Mutating a Minibinder Against Ureidoglycolate Hydrolase

The starting design is a 66-residue minibinder whose two helices and connecting loop sit against a patch of loops on its target, ureidoglycolate hydrolase from Enterobacterales.

Target sequence: MTVTLHTIPLIEPTAENLAPFARLVGQPTTPPTLARGDIDCYHNICDANDFNEHPVASYLICYPRPLLMEQIERHHLMEEAFIPLKGNSVMVLGAPGELDPQKLVAVHMDGSFGLILYRDTWHFAPFALEHPATYMLLSGKDSGPDIEVVDLGPYPISQPKYQEEK

Starting design: NREDYENLLRLYKMSIEALERVRKRFKDSDDPAVAEHIEEMKEDLAEMAERLEELKKLVEEEEARQ

Co-folded model of the target and the binder:
Amino acid sequence: MTVTLHTIPLIEPTAENLAPFARLVGQPTTPPTLARGDIDCYHNICDANDFNEHPVASYLICYPRPLLMEQIERHHLMEEAFIPLKGNSVMVLGAPGELDPQKLVAVHMDGSFGLILYRDTWHFAPFALEHPATYMLLSGKDSGPDIEVVDLGPYPISQPKYQEEK
Amino acid sequence: NREDYENLLRLYKMSIEALERVRKRFKDSDDPAVAEHIEEMKEDLAEMAERLEELKKLVEEEEARQ
Repeated sequence: MTVTLHTIPLIEPTAENLAPFARLVGQPTTPPTLARGDIDCYHNICDANDFNEHPVASYLICYPRPLLMEQIERHHLMEEAFIPLKGNSVMVLGAPGELDPQKLVAVHMDGSFGLILYRDTWHFAPFALEHPATYMLLSGKDSGPDIEVVDLGPYPISQPKYQEEK
Repeated sequence: NREDYENLLRLYKMSIEALERVRKRFKDSDDPAVAEHIEEMKEDLAEMAERLEELKKLVEEEEARQ
């Protein structure tokens, strides 16, 4: 009997590549709204219209763990913003709808951008790489009952290449 | 260096358990990709073990300088 292993591929973190799963935020492509020599400020990159529920903030610490996908989750009623604060991690993403493990992708969260996940986007807590990674999360209050968790795999996650000291 | 050691030790223990789950899940597989991935996991574990020994020495050196 043959049992086949599926490895989840990395994608480049562009707005186009991420569009099936999430809105990419925090990498502006326009001139700043306010420039004062010592700052460039980009207004209105995220507002209440990006969220179905009144958003509240949470603080998430992700410790290093094996790059192996064994559970996945989605939120039916709530968007969720993952705003990086520190460190490197990988997020696994699946488009809203029926779970298809063959279409899952991974993205290296290197701290330079955030994501606002659509409702029903399949995902899991970020996989911190060598050091803990931290996020500020924005999502609806009391989101626990809205979460659907499904077992799958295990599926290896492709490891990103990034500069790290030996 | 204490924090780095503790984080890597946690990852090492979790990775041992992950390898065991992969081996059990695919024990009857003749897919070359399964064998390749298992070897990669073993190589990662060996590298972690070497790094843990190095970090342990660094922590001991720090404590000796107290």

The binder's first helix supplies most of the interface. Its N7 and R10 meet target P132 and Y63, respectively, while L11, M14 and A18 follow the target stretch from P64 to P66. Farther along, binder R21 forms a salt bridge with target E70, and binder V22, R25 and F26 cover a largely nonpolar patch made of target V3, T4, L5, L68 and P154. In the binder's loop, S29 hydrogen-bonds to the backbone of target V3, and the second helix reaches the target through H37.

All structures and effects on binding described here come from computation, not experiment. Each round makes one mutation in the best design so far, called the incumbent.

Round 1. H37Y replaces a second-helix histidine that rests against target L5 and P156. Taken alone, the variant is predicted to bind the target more tightly than the starting design. The tyrosine keeps both contacts and also reaches target L68, so its larger ring probably covers this nonpolar patch more fully. H37Y is carried forward.

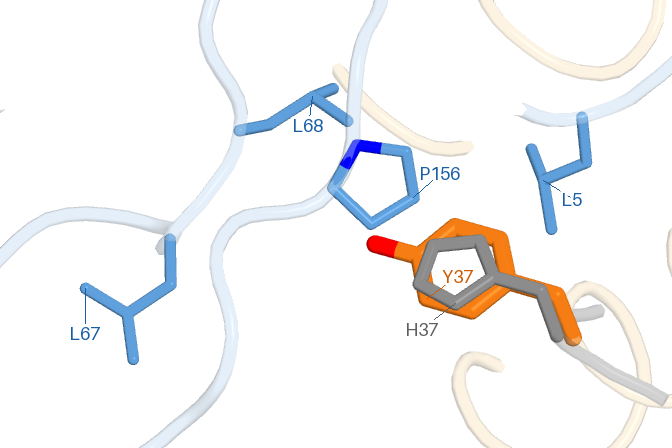
H37Y is shown with the old side chain in gray, the new one in orange, and target L5, L67, L68 and P156 in blue. Each close-up shows one of several predicted models, with close polar atoms joined by dashes; the text goes by what most predictions agree on, which may be fewer bonds.

Round 2. L11P changes a first-helix leucine that lies across target P64, R65 and P66. Built from the incumbent, the variant is modelled as the weaker binder. The proline touches only target P64, and binder A18 and V22 lose their respective contacts with target P66 and L68. Proline lacks the backbone NH that a helix uses for hydrogen bonding, so a distorted helix could explain these distant losses. The leucine stays.

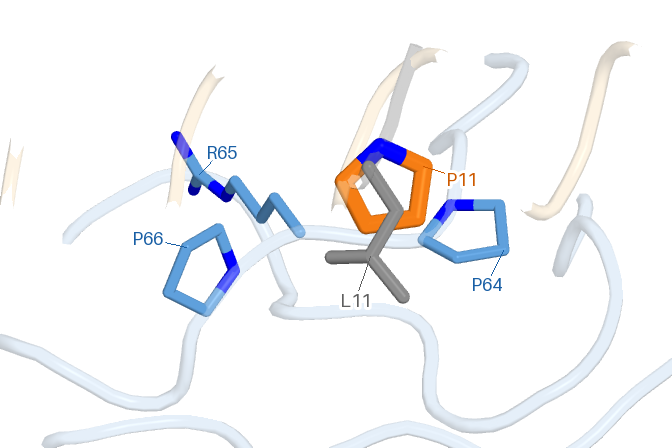
L11P is shown beside target P64, R65 and P66.

Round 3. V22F enlarges a first-helix valine that contacts target L68. Carrying V22F, the binder forms an interaction whose predicted strength roughly matches the incumbent's. The phenylalanine meets target L5 instead, while binder Y37 loses its contact with L5 and binder R21 no longer packs against target E70. The ring seems to trade existing contacts for a new one, and it is not adopted.

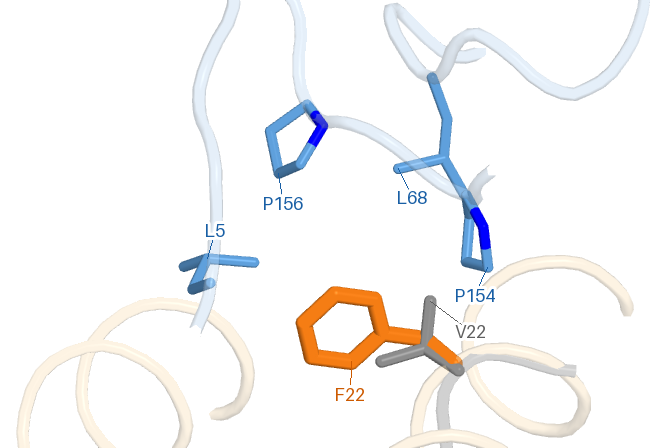
V22F is shown among target L5, L68, P154 and P156.

Round 4. V22I adds a single carbon to the same valine next to target L68. In the model, this leaves the design an about equally good binder. The isoleucine retains L68 and reaches target P154, and binder D31 settles against target T4. The added contacts bring no clear benefit, so the valine remains.

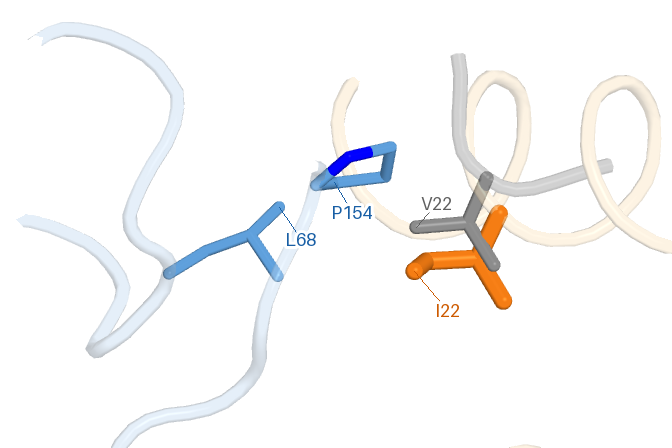
V22I is shown with target L68 and P154.

Round 5. D31S shortens an aspartate in the binder's loop that only grazes target V3, T4 and L5. The mutation is expected to weaken binding greatly. The variant cannot be placed reliably on the target, so its contacts are unknown. The aspartate's slight contacts do not explain so large an effect, though its carboxylate may help to shape the loop. D31 is retained.

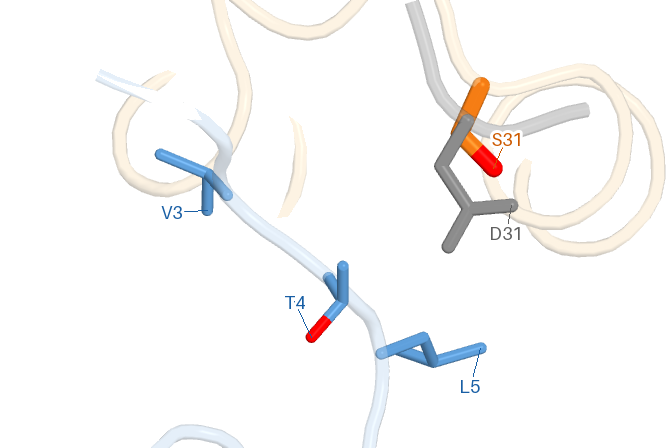
D31S is laid onto the incumbent's pose, near target V3, T4 and L5.

Round 6. D31I puts a branched, nonpolar side chain in place of that aspartate at the fringe of target V3, T4 and L5. Taken alone, the variant is predicted to bind less tightly than the incumbent. The isoleucine packs against V3, but binder S29 loses its hydrogen bond to the V3 backbone and binder V22 parts from target L68. The new contact apparently comes at the cost of the loop's seating, and the mutation is dropped.

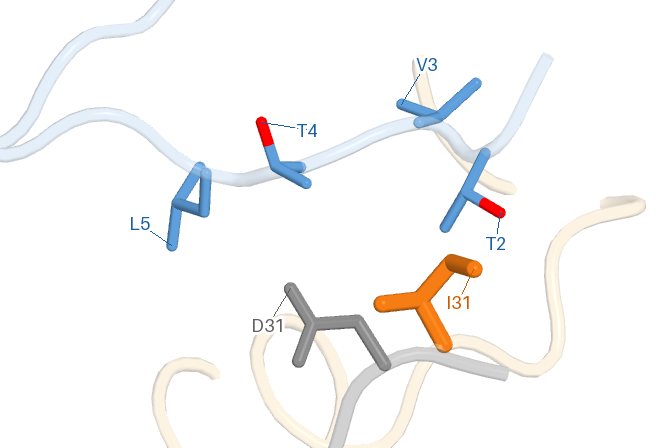
D31I is shown alongside target T2, V3, T4 and L5.

Round 7. A18L enlarges a first-helix alanine that sits against target P66. The variant, built from the incumbent, is computed to be the weaker binder of the two. No dependable arrangement of the complex emerges. A plausible reason is that the helix passes too close to the target here to accommodate leucine. The alanine stays.

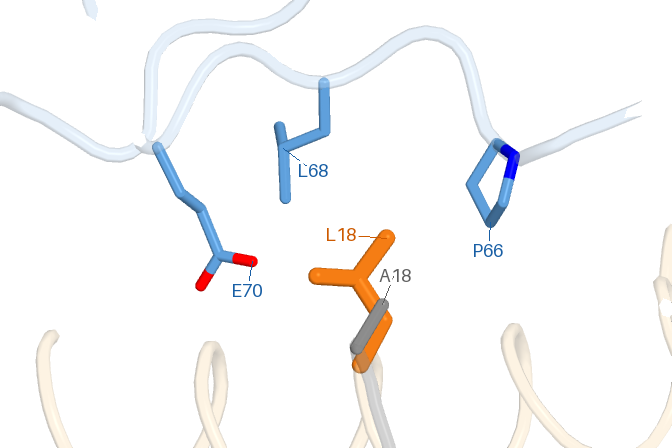
A18L is shown with target P66, L68 and E70.

Round 8. A18F places an aromatic ring where the same alanine meets target P66. Carrying A18F, the binder forms a predicted interaction far weaker than the incumbent's. Its position on the target is again uncertain. The result is consistent with a tight space, which a rigid ring would fit even less easily than leucine, and the mutation is discarded.

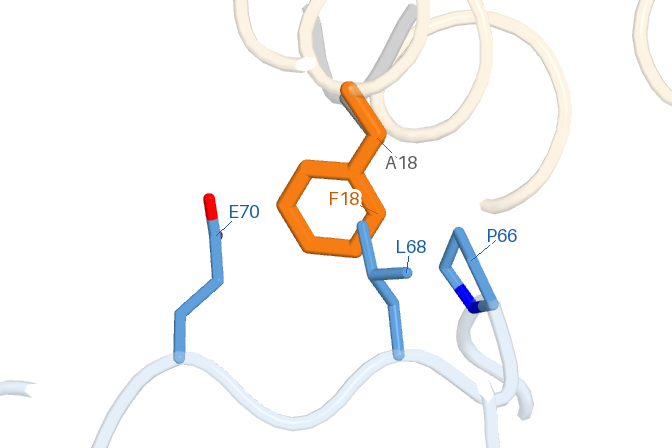
A18F is shown with target P66, L68 and E70.

Round 9. L11I exchanges the leucine spanning target P64, R65 and P66 for its isomer. The mutation leaves the design a weaker binder in the model, with no trustworthy pose from which to read contacts. Size and hydrophobicity hardly change, which points to shape: isoleucine branches immediately beside the backbone, one carbon earlier than leucine. The incumbent stands.

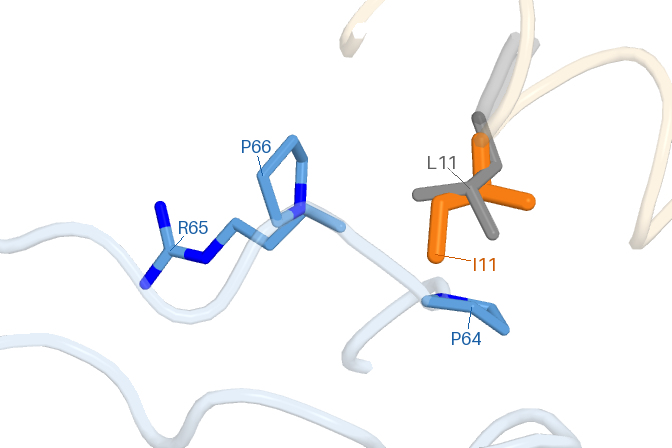
L11I is shown beside target P64, R65 and P66.

Round 10. R10Y replaces a first-helix arginine that leans on target Y63. It is expected to weaken binding. The tyrosine loses Y63 and merely brushes target P64, while binder M14 loses its contact with target R65. Arginine's long, flexible chain can probably reach Y63 in a way that a rigid ring cannot. R10 is kept.

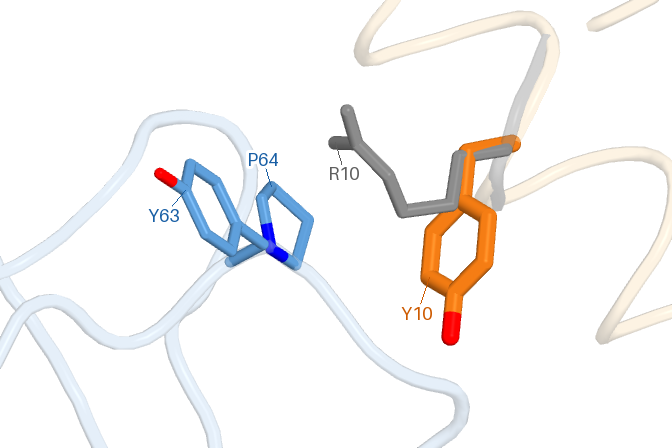
R10Y is shown near target Y63 and P64.

Round 11. S15Y enlarges a first-helix serine that is only just within reach of target P66. Taken alone, the variant is predicted to bind about as tightly as the incumbent. The tyrosine does pack against P66, but binder L11, M14 and A18 already contact that proline, so further coverage may add little. The serine remains.

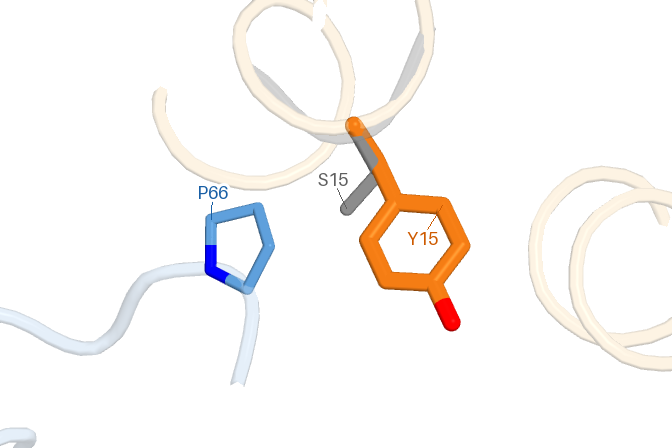
S15Y is shown next to target P66.

Round 12. A18E introduces a negative charge at the alanine facing target P66. Built from the incumbent, this variant is modelled as much the weaker binder, and it finds no well-defined position on the target. Crowding is the likely cause shared with leucine and phenylalanine. Burying a carboxylate near target E70 could add a further penalty. The mutation is rejected.

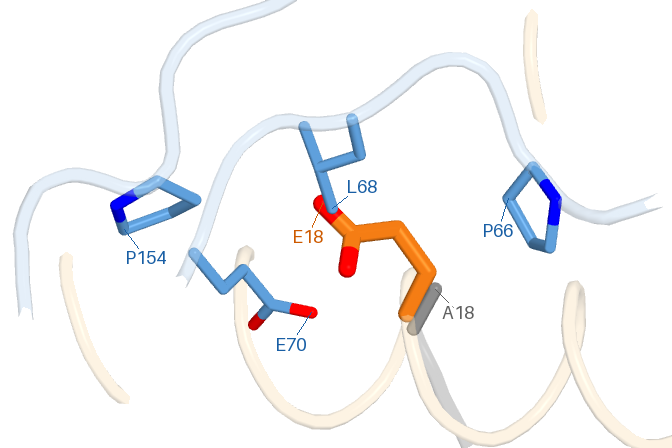
A18E is laid onto the incumbent's pose, with target P66, L68, E70 and P154.

Round 13. L11N substitutes a polar amide for the leucine on target P64, R65 and P66. Carrying L11N, the binder forms an interaction computed to be stronger than the incumbent's. The asparagine keeps P64 and R65 but gives up P66, so the contacts alone do not explain the gain. Like leucine, and unlike isoleucine or proline, it carries no extra bulk beside the backbone, and its amide may better suit the polar surroundings of R65. L11N joins H37Y in the incumbent.

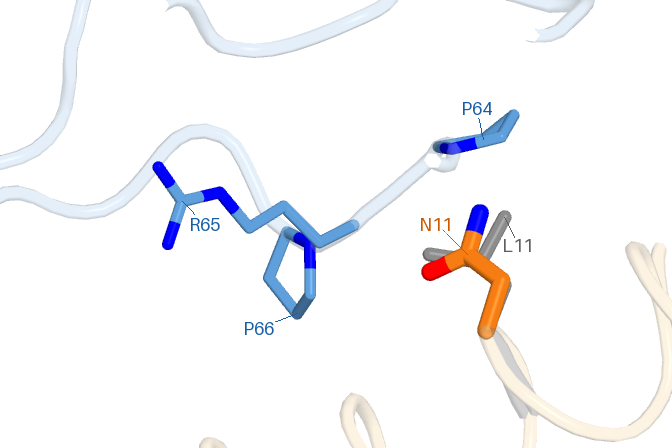
L11N is shown beside target P64, R65 and P66.

Round 14. A18M puts a long, unbranched side chain in place of the alanine against target P66. The mutation leaves the design a far weaker predicted binder, with no reliable placement on the target. Since flexible methionine fares poorly along with branched, aromatic and charged replacements, size is the simplest explanation. A18 is retained.

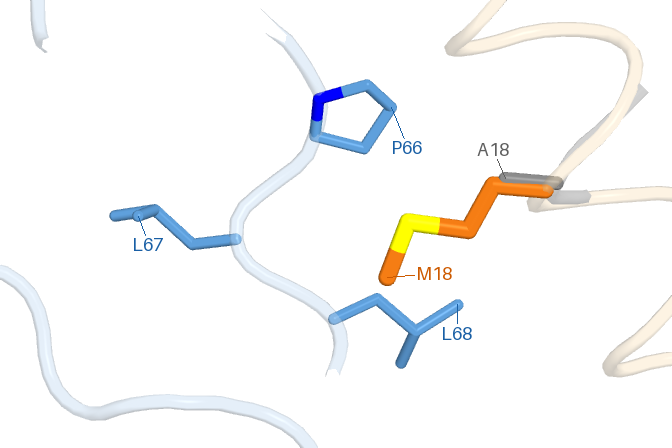
A18M is laid onto the incumbent's pose, with target P66, L67 and L68.

Round 15. R25Y replaces an arginine late in the first helix that contacts target P154. It is expected to improve binding greatly. The tyrosine holds P154 and also reaches target V3. Elsewhere, binder V22 gains a contact with P154 and binder A33 gains one with target L5. The ring probably suits these nonpolar neighbours better than a charged side chain does, helping this end of the binder settle. R25Y is carried forward.

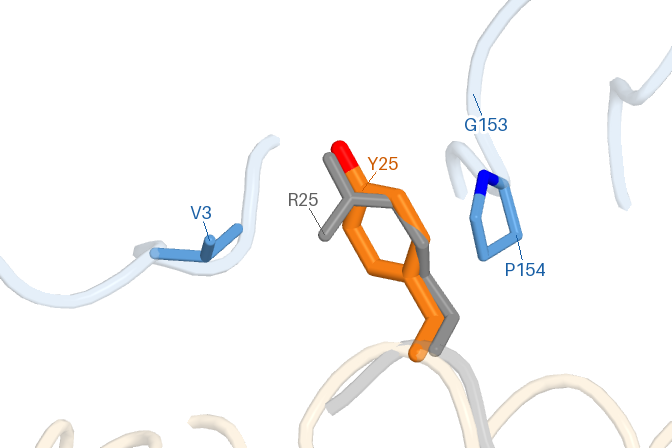
R25Y is shown with target V3, G153 and P154.

Round 16. D31N removes the charge from the loop aspartate, which in the current incumbent rests on target T4 and hydrogen-bonds to the backbone of target L5. Taken alone, the variant is predicted to bind less tightly than the incumbent. The asparagine only skims T4 and L5, binder S29 loses its hydrogen bond to target V3, and binder A33 comes away from L5. Together with the serine and isoleucine results, this suggests that the carboxylate itself, a strong hydrogen-bond acceptor, positions the loop. The aspartate stays.

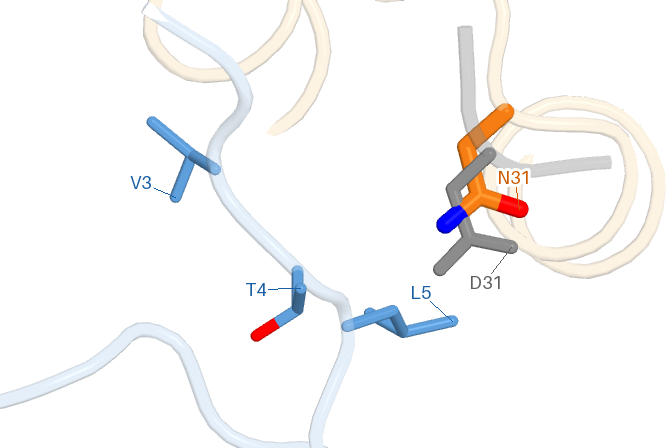
D31N is shown alongside target V3, T4 and L5.

Round 17. M14Q swaps a first-helix methionine lying on target R65 and P66 for a polar residue of similar length. Built from the incumbent, the variant is modelled as neither clearly stronger nor clearly weaker in binding. The glutamine keeps P66 but loses R65, which suggests that the methionine's contact with R65 is dispensable. The mutation is not adopted.

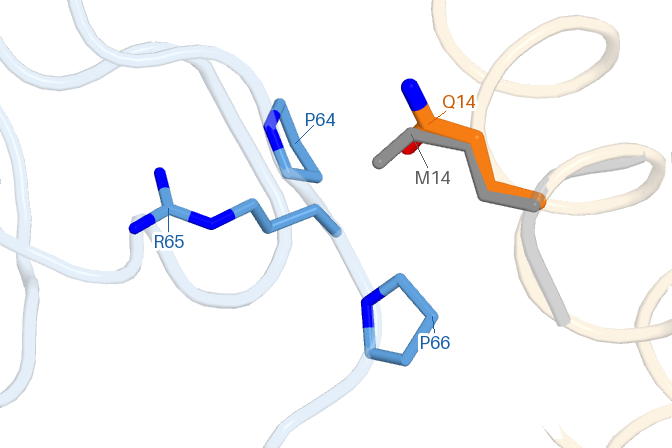
M14Q is shown with target P64, R65 and P66.

The best design overall carries L11N, R25Y and H37Y. It is predicted to bind far better than the starting design, and its interface is modelled with confidence.

Final design: NREDYENLLRNYKMSIEALERVRKYFKDSDDPAVAEYIEEMKEDLAEMAERLEELKKLVEEEEARQ

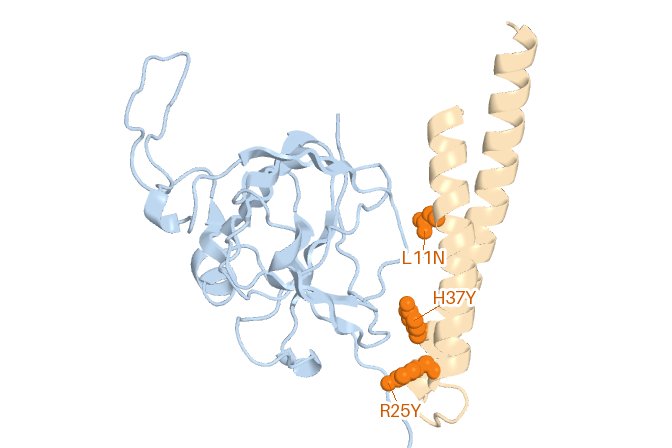
The whole final complex is shown with the target in pale blue, the binder in pale orange, and the side chains of L11N, R25Y and H37Y as orange spheres.

The predictions favor a binder that covers the target's nonpolar patch of V3, L5, L68, P154 and P156 with aromatic side chains. Tyrosines at binder positions 25 and 37 do this alongside F26, supported by V22, A33 and V34. Valine suffices at position 22, where larger residues offer no clear gain. In the binder's loop, the favored arrangement has S29 and D31 hydrogen-bonding to the backbone of target V3 and L5, with aspartate preferred to every replacement tried at position 31.

Along the target loop from Y63 to E70, the predictions favor a close fit over added bulk. The binder does best with arginine at position 10 against target Y63, asparagine at 11 beside target P64 and R65, and alanine at 18 against target P66, while binder R21 keeps its salt bridge to target E70. Positions 14 and 15 tolerate the mutations tried. The changes to avoid are a larger residue at 18, proline or isoleucine at 11, tyrosine at 10, and loss of the carboxylate at 31.